# Fitting a nanobody to a TrkA C-terminal domain

The surface this nanobody covers is mostly beta strands, with exposed hydrophobic side chains bordered by loops and lysine-bearing helices. It belongs to a TrkA C-terminal domain-containing protein from Cyanobacteriota. All structures and binding effects here are computed, not measured, and may be mistaken.

Target sequence: MLENHKLVDPSLVSVLILPNSSYCGISLNDIKIPEKCTLMGLLREGQIIPVKDNPTIYPEDYILAIAIHPMMVPALKVTLKKTRPCYYSLNDCLLEA

Starting nanobody: QVQLQESGGGLVQAGDSLRLSCAASGRTSSIKFMGWFRQAPGKEREFVAASYQQESYFDSVKGRFTISRNNAKNTVYLQMNSLKPEDTAVYYCVALVPDDDDDDDDDDDTSYWGQGTQVTVSS

The two are predicted to dock like this:
Amino acid sequence: MLENHKLVDPSLVSVLILPNSSYCGISLNDIKIPEKCTLMGLLREGQIIPVKDNPTIYPEDYILAIAIHPMMVPALKVTLKKTRPCYYSLNDCLLEA
Amino acid sequence: QVQLQESGGGLVQAGDSLRLSCAASGRTSSIKFMGWFRQAPGKEREFVAASYQQESYFDSVKGRFTISRNNAKNTVYLQMNSLKPEDTAVYYCVALVPDDDDDDDDDDDTSYWGQGTQVTVSS
């Protein structure tokens, strides 16, 4: 195995947000992800909304993130796919404006 | 499998323009997303512009950079105007491709990156 000589390309990950996601109704910048991963934004209705706009996450969004090392991809996906049991939820993600 | 090749980088003065190109080859009909990222020394790779159903730009470059596409050549372009020293970075092209053998579209996306092209803007 070669040591320390070549950087590995990062992995771009997109994760669909379902209505039972732990992240529904939460601002994108408030979610916590593993070390060496970075949030990039949301895919919504044909557009990318950047992290700096701090959008609220809704169902049918895709969260875009980067894992700096491919070995972090499984942990990143598990984290972003966390769900809430409905009978323990105190947050109504599907509230209409 | 998709291969990406960037070109068009270089050394320019503040206020100049550059046009980057990224040519995709291989299984290009499966590409969900193509875009540009950049990485400055000592910083994380950051999003610049993308083509995803519609063209999208982020605020730091909005109004100065334009993404465009030639579908016949499977090529995206980044026209960079009014360049500033803070735009100095390696610019990477990326393509996001779903796994074409699997109906689970969010677990099996694969990213392909170019090798990057250096843009240096001197004051």
């Amino acid at each position: 195995m070669l040591e320390n000589h070549k950087l590995v390309d990062p992995s771009l990950v997109s994760v669909l947000i379902l209505p039972n996601s732990s992240y529904c109704g939460i601002s994108l910048n408030d979610i916590k992800i593993p070390e060496k991963c970075t949030l990039m934004g949301l895919l919504r209705e044909g557009q990318i909304i950047p992290v700096k706009d701090n959008p609220t996450i809704y169902p049918e969004d895709y969260i875009l993130a980067i894992a700096i090392h491919p070995m972090m991809v499984p942990a990143l996906k598990v984290t972003l796919k966390k769900t809430r049991p409905c009978y323990y939820s105190l947050n109504d993600c599907l509230l209409e404006a | 499998q998709v291969q990406l090749q960037e070109s068009g980088g270089g050394l320019v003065q503040a206020g100049d323009s550059l046009r980057l190109s990224c040519a995709a080859s291989g299984r290009t009909s499966s590409i969900k997303f193509m875009g540009w990222f950049r990485q400055a020394p000592g910083k994380e790779r950051e999003f610049v512009a993308a083509s995803y159903q519609q063209e999208s730009y982020f605020d730091s470059v909005k109004g100065r950079f334009t993404i465009s596409r030639n579908n016949a050549k499977n090529t995206v372009y980044l026209q960079m105007n009014s360049l500033k020293p803070e735009d100095t970075a390696v610019y990477y092209c990326v393509a996001l491709v779903p796994d074409d053998d699997d109906d689970d579209d969010d677990d099996d996306d694969t990213s392909y990156w170019g090798q990057g092209t250096q843009v240096t803007v001197s004051s």

Numbering is sequential along each chain, and residues are the binder's unless marked as the target's. Initially, framework residues and the binding loops CDR1 and CDR3 gather around target P10 and L12, while CDR2 lies along target G46 to I48. Each trial alters the working design, the best so far.

## Trial 1: S to N at position 30, F to L at 33

Problem: What follows from these two CDR1 changes?

Solution: Predicted affinity is higher, and both are kept. F33 rested on target L12 and I48, whereas the smaller L33 only grazes that patch. Position 30 has no steady contact either way. K32 gains a hydrogen bond to target S14, and R45 a salt bridge to target D9, so removing the ring may let the binder settle differently.

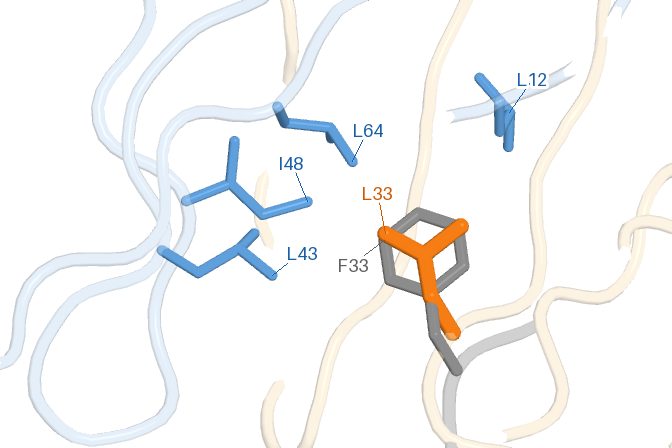
F to L at position 33 near target L12, L43, I48 and L64, with the old side chain gray, the new orange and the target blue. In every panel, a dashed line is a polar contact in that particular model; only those that persist from model to model count as bonds in the text.

## Trial 2: Q to L at position 53, F to A at 58, D to N at 107 and 109

Problem: How does a less acidic CDR3 fare alongside two CDR2 changes?

Solution: The variant is inferior by the score. A58 gives up the ring's packing against target I48 and P50. N107 meets target L16, and positions 53 and 109 keep their contacts, but the new bonds from K32 and R45 disappear. Any of these losses could contribute.

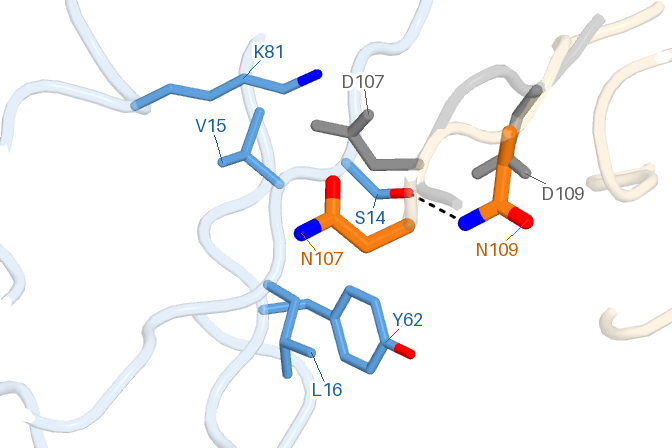
D to N at positions 107 and 109, near target S14, L16 and K81.

## Trial 3: Q to K at position 54, F to A at 58, D to T at 109

Problem: What happens when A58 comes with different partners?

Solution: Predicted affinity is about the same, so the working design stays. Position 58 again loses its packing, and K32 its hydrogen bond. Possibly in compensation, K54 leans on target Q47, T109 adds a bond to the backbone of target S14, and D108 pairs with target K81.

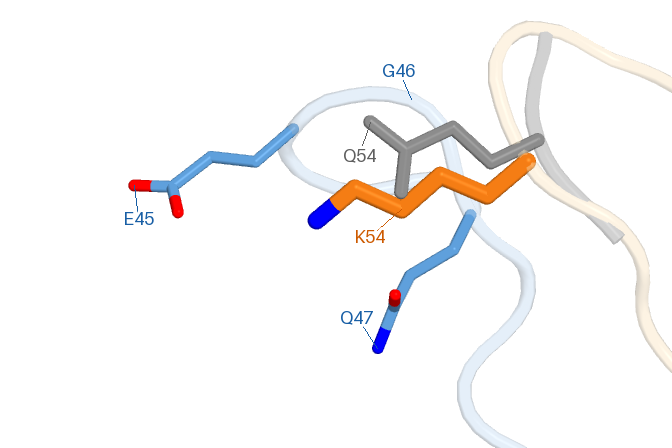
Q to K at position 54, beside target E45, G46 and Q47.

## Trial 4: A to K at position 50, D to E at 105, D to G at 107, S to D at 111

Problem: Does rearranging charge help or hurt?

Solution: This is a far poorer predicted binder, with no reliable placement on the target. S111 had hydrogen-bonded to the backbone of target L12, and A50 sat near target I48. Charges beside these hydrophobic residues may be costly, though no change is isolated.

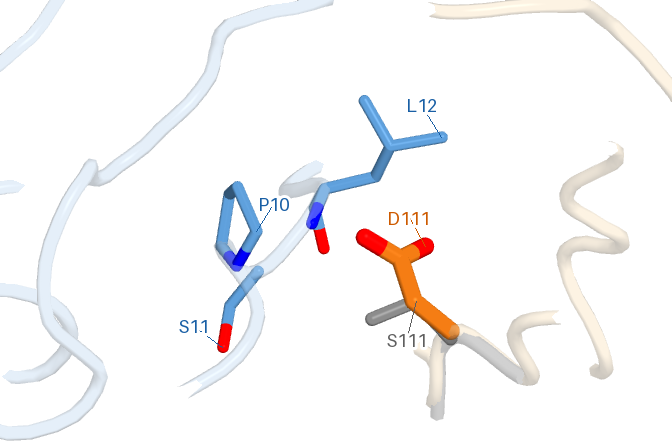
S to D at position 111, laid onto the earlier pose near target P10, S11 and L12.

## Trial 5: Q to K at position 54, S to Y at 56, P to K at 98, D to T at 109

Problem: What do added positive charge and a tyrosine bring?

Solution: The variant outperforms in silico and becomes the working design. K32 and D106 now pack against target Y62. Yet positions 54, 56 and 109 lose their hydrogen bonds to target G46, I48 and S14, respectively, and position 98 still has no steady partner. The contacts do not readily explain the gain.

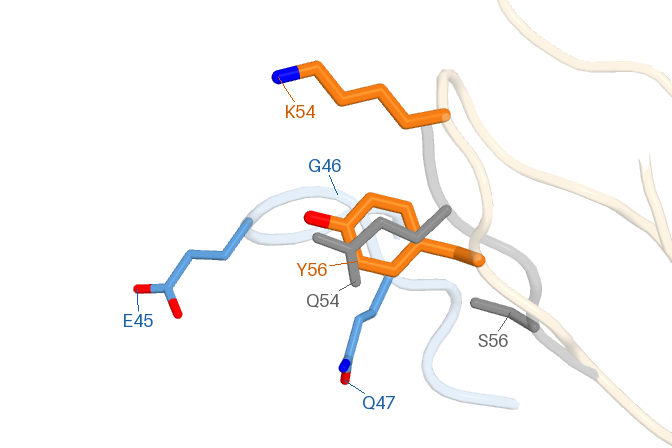
S to Y at position 56 and Q to K at 54 near target E45 to Q47, with the old binder laid onto the new pose.

## Trial 6: L to I at position 33, V to W at 94, D to S at 107, T to Y at 109

Problem: How does the interface respond to a set with two new rings?

Solution: Predicted affinity is much lower, and the binding position becomes uncertain. V94 had fitted against target L12, where tryptophan may be too bulky. S107 also removes an acid that lay against target K81.

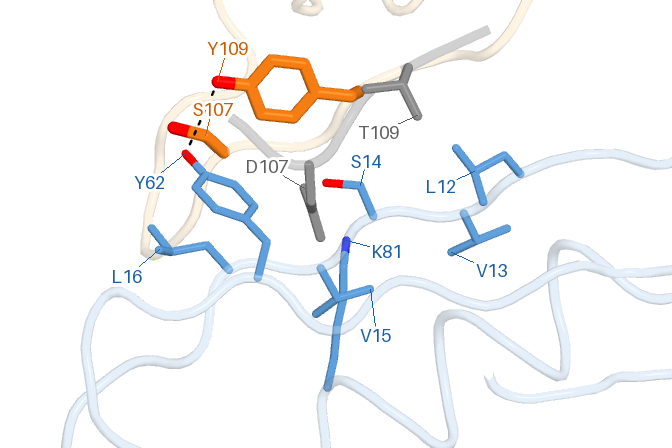
T to Y at position 109 and D to S at 107, near target S14, Y62 and K81.

## Trial 7: L to N at position 33, A to M at 50, D to I at 108, S to A at 111

Problem: What if CDR1 gains polarity while CDR3 loses some?

Solution: The design is far inferior by the score, and its modelled pose is unreliable. Alanine lacks the hydroxyl that S111 offers the backbone of target L12, and N33 puts an amide beside a hydrophobic patch. Either could matter.

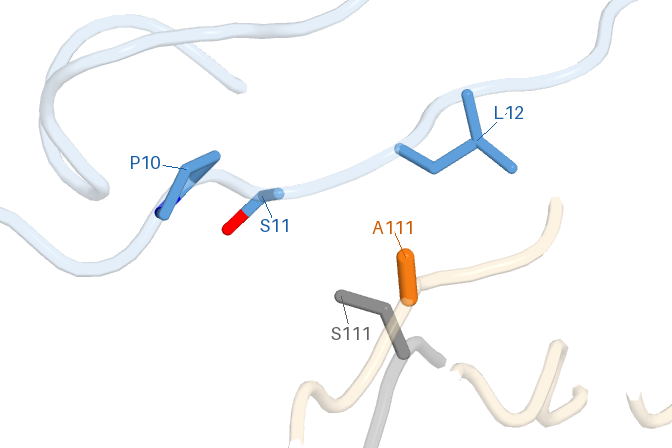
S to A at position 111, beside target P10, S11 and L12.

## Trial 8: Y to S at position 56, V to D at 94, D to M at 107

Problem: What comes of restoring S56 and moving an acid along CDR3?

Solution: The variant underperforms in silico. S56 regains its hydrogen bond to the backbone of target I48, but D94 only brushes target L12, and M107 leaves target K81. An acid probably suits that leucine less well than valine does.

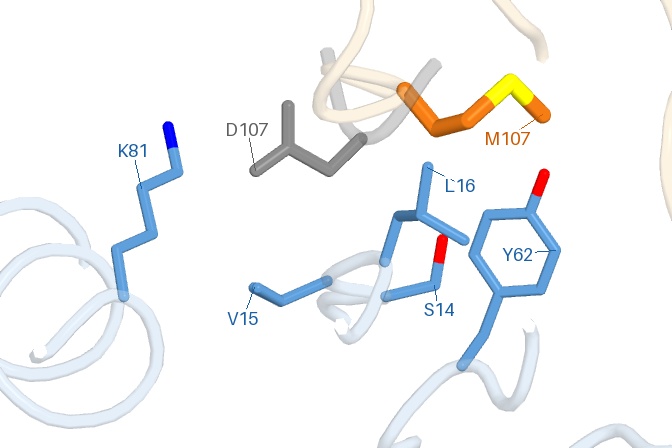
D to M at position 107, near target S14, L16 and K81.

## Trial 9: K to F at position 32, F to A at 58, V to A at 97

Problem: How do a CDR1 ring and two alanines compare?

Solution: Predicted affinity is far lower, and no dependable complex emerges. Of the replaced residues, only K32 had steady contacts, with target S14 and Y62. Phenylalanine cannot supply its hydrogen bond, making that change the leading suspect.

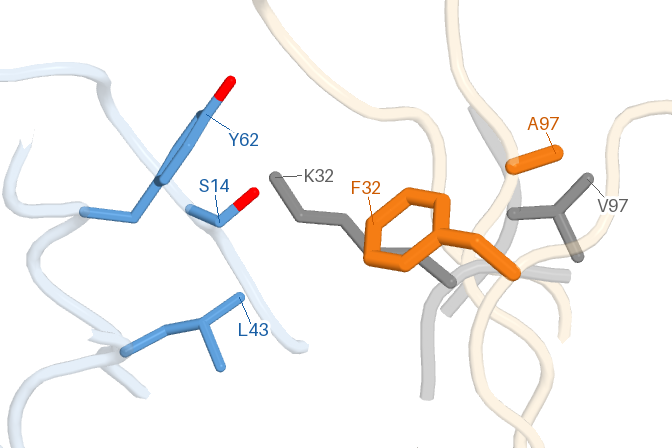
K to F at position 32 and V to A at 97, near target S14, L43 and Y62.

## Trial 10: Y to P at position 52, Q to M at 53, S to N at 111

Problem: What do a reshaped CDR2 and an amide in CDR3 yield?

Solution: They yield a poorer predicted binder. Y52 spanned target L43, G46, Q47 and I48, while the compact proline reaches only target G46 and I48. N111 preserves the bond to target L12, but F37 leaves target M40 and K32 leaves target Y62. Reduced packing is a plausible cause.

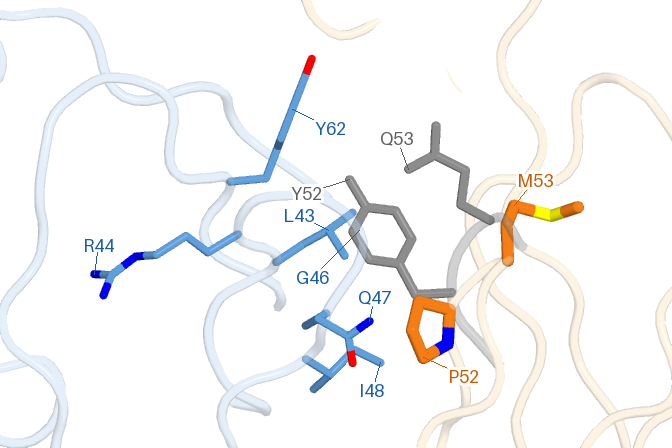
Y to P at position 52 and Q to M at 53, near target L43 and G46 to I48.

## Trial 11: M to L at position 34, E to P at 55, F to A at 58

Problem: How does A58 fare with a leucine and a proline?

Solution: The variant is superior by the score, and all three changes carry forward. None of these positions steadily touches the target before or after, so the effect is probably indirect, perhaps through proline stiffening CDR2. Elsewhere, L96 reaches target V13, D107 hydrogen-bonds to target Y62, and D106 trades that tyrosine for a salt bridge with target K81.

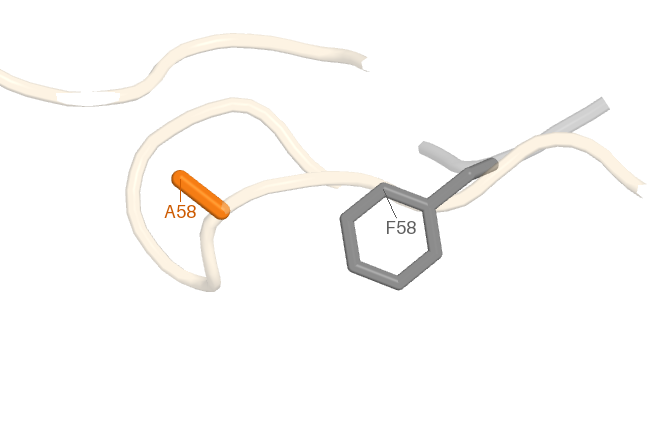
F to A at position 58, with the old binder laid onto the new pose.

## Trial 12: K to V at position 32, D to Q at 59, S to I at 111

Problem: What happens with three less polar side chains?

Solution: The design underperforms heavily in silico and cannot be placed with confidence. K32 and S111 had hydrogen-bonded to target S14 and L12, and D59 had formed a salt bridge with target K52. The new side chains cannot reproduce these bonds, which may explain the drop.

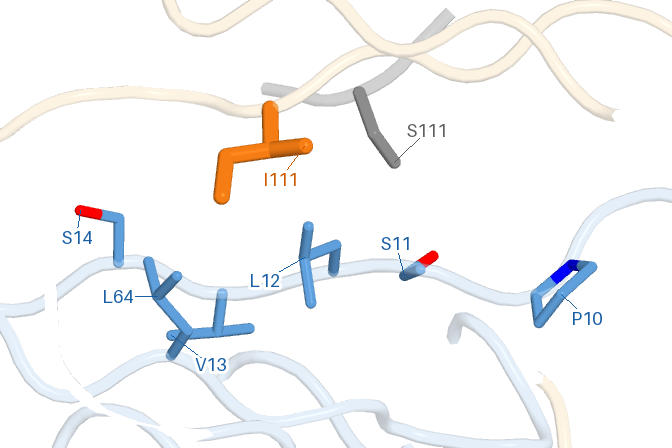
S to I at position 111, near target P10 to S14 and L64.

## Trial 13: Q to L at position 53, V to S at 97, D to P at 106

Problem: Do these changes to CDR2 and CDR3 shift the balance?

Solution: The variant is about level by the score and is not adopted. L53 adds a backbone hydrogen bond with target G46, while P106 loses the salt bridge to target K81. K32 switches its hydrogen bond from target S14 to target Y62. Gains and losses may cancel.

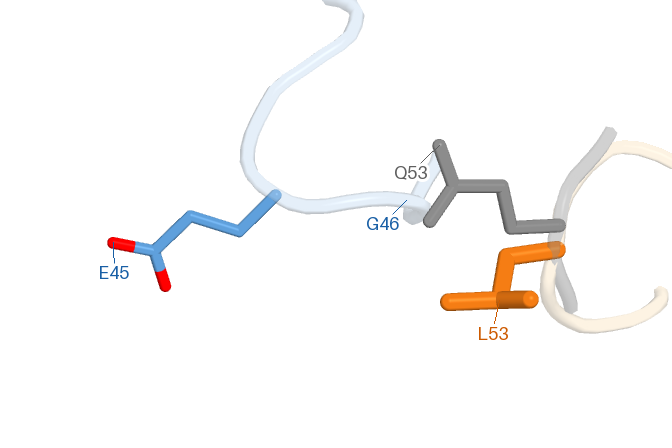
Q to L at position 53, beside target E45 and G46.

## Trial 14: K to M at position 32, Y to M at 52

Problem: What is the effect of two methionines?

Solution: Predicted affinity is much lower. M52 touches the same residues as the tyrosine, and M32 still lies against target Y62. However, hydrogen bonds vanish between position 32 and target S14, K54 and target G46, and D107 and target Y62. Packing alone appears insufficient.

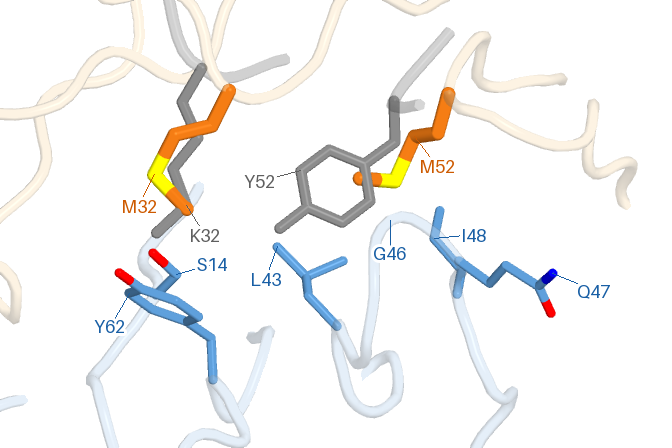
Y to M at position 52 and K to M at 32, near target S14, L43, I48 and Y62.

## Trial 15: K to I at position 32, Q to E at 53, Y to S at 56

Problem: How does isoleucine in CDR1 fare with a more polar CDR2?

Solution: The result is a poorer predicted binder. I32 loses touch with target S14 and Y62, and S56 keeps target I48 but misses target P50, which Y56 reaches in the working design. E53 gains a backbone bond to target G46, apparently too little to compensate.

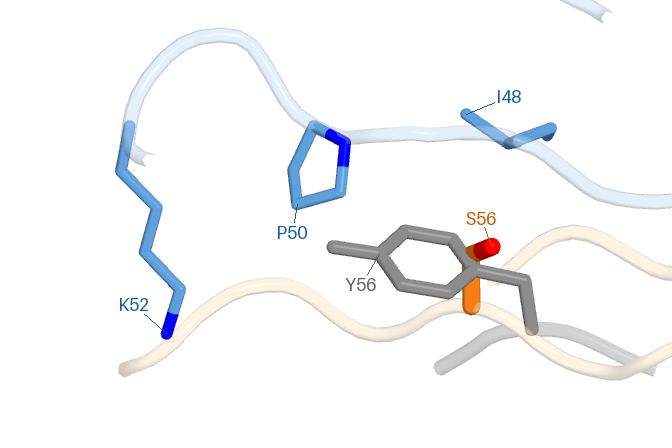
Y to S at position 56, near target I48, P50 and K52.

## Trial 16: A to G at position 50, Y to G at 52, Y to I at 56, L to E at 96

Problem: What do smaller CDR2 side chains and another CDR3 acid do?

Solution: The variant is far inferior by the score, with no trustworthy binding arrangement. Both tyrosines had covered target I48, and L96 had nestled against target L12 and V13. Removing the rings and charging a hydrophobic contact probably weakens both patches.

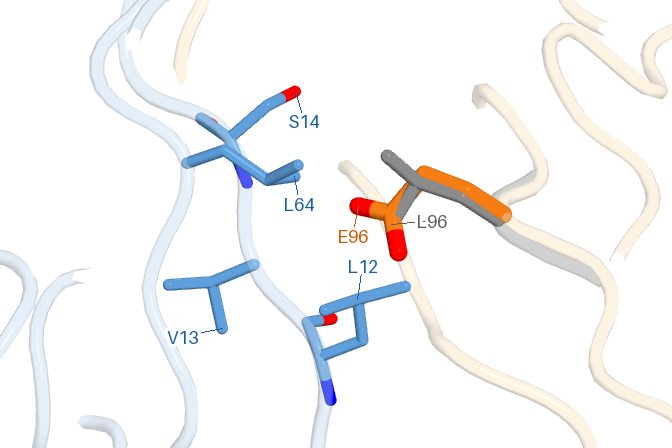
L to E at position 96, laid onto the earlier pose near target L12, V13 and L64.

## Trial 17: K to S at position 32, Y to Q at 52

Problem: How do neutral polar residues serve at these positions?

Solution: Predicted affinity is far lower, and the pose is left in doubt. Serine may be too short to reach target S14, and glutamine lacks the ring that covered target L43 and I48. Their effects cannot be separated.

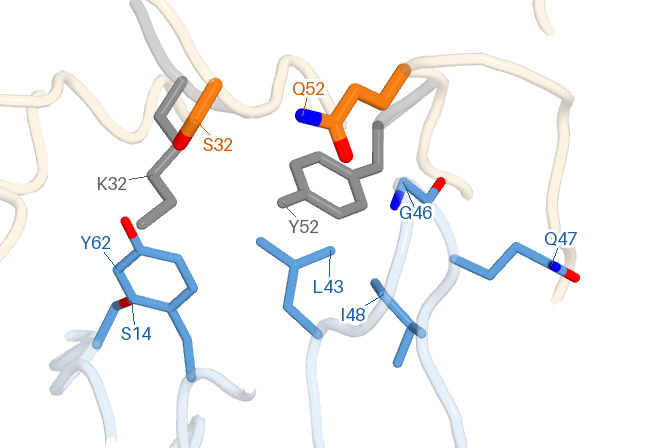
Y to Q at position 52 and K to S at 32, near target S14, L43, I48 and Y62.

## What this target wants

The best design comes from trial 11 and carries N30, L33, L34, K54, P55, Y56, A58, K98 and T109. Its predicted affinity is far higher than the starting nanobody's, although the modelled interface is only moderately confident.

Final sequence: QVQLQESGGGLVQAGDSLRLSCAASGRTSNIKLLGWFRQAPGKEREFVAASYQKPYYADSVKGRFTISRNNAKNTVYLQMNSLKPEDTAVYYCVALVKDDDDDDDDDDTTSYWGQGTQVTVSS

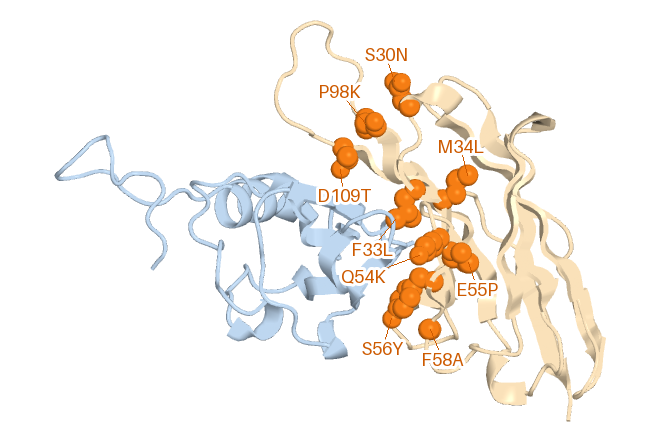
The final complex, with the target pale blue, the binder pale orange and side chains that differ from the start as orange spheres.

The predictions favor hydrophobic cover for the target's strands: V94 and L96 on target L12, F37 and F47 on target M40, and the rings of Y52 and Y56 around target I48. R45 and W113, never varied, hold the loop at target D9 and P10.

Around this packing, they favor specific polar partners: a long lysine at 32 for target S14 and Y62, a small hydroxyl at 111 for the backbone of target L12, and backbone pairing between position 54 and target G46. Acids meet the helices, with D59 at target K52 and D106 and D108 at target K81.

Every trial replacing K32, Y52 or S111 is inferior by the score, although changes always come in groups, so individual blame remains an inference. With that caution, the predictions favor keeping those three residues and avoiding charge at positions 50, 94 and 96, or a bulky ring at 94.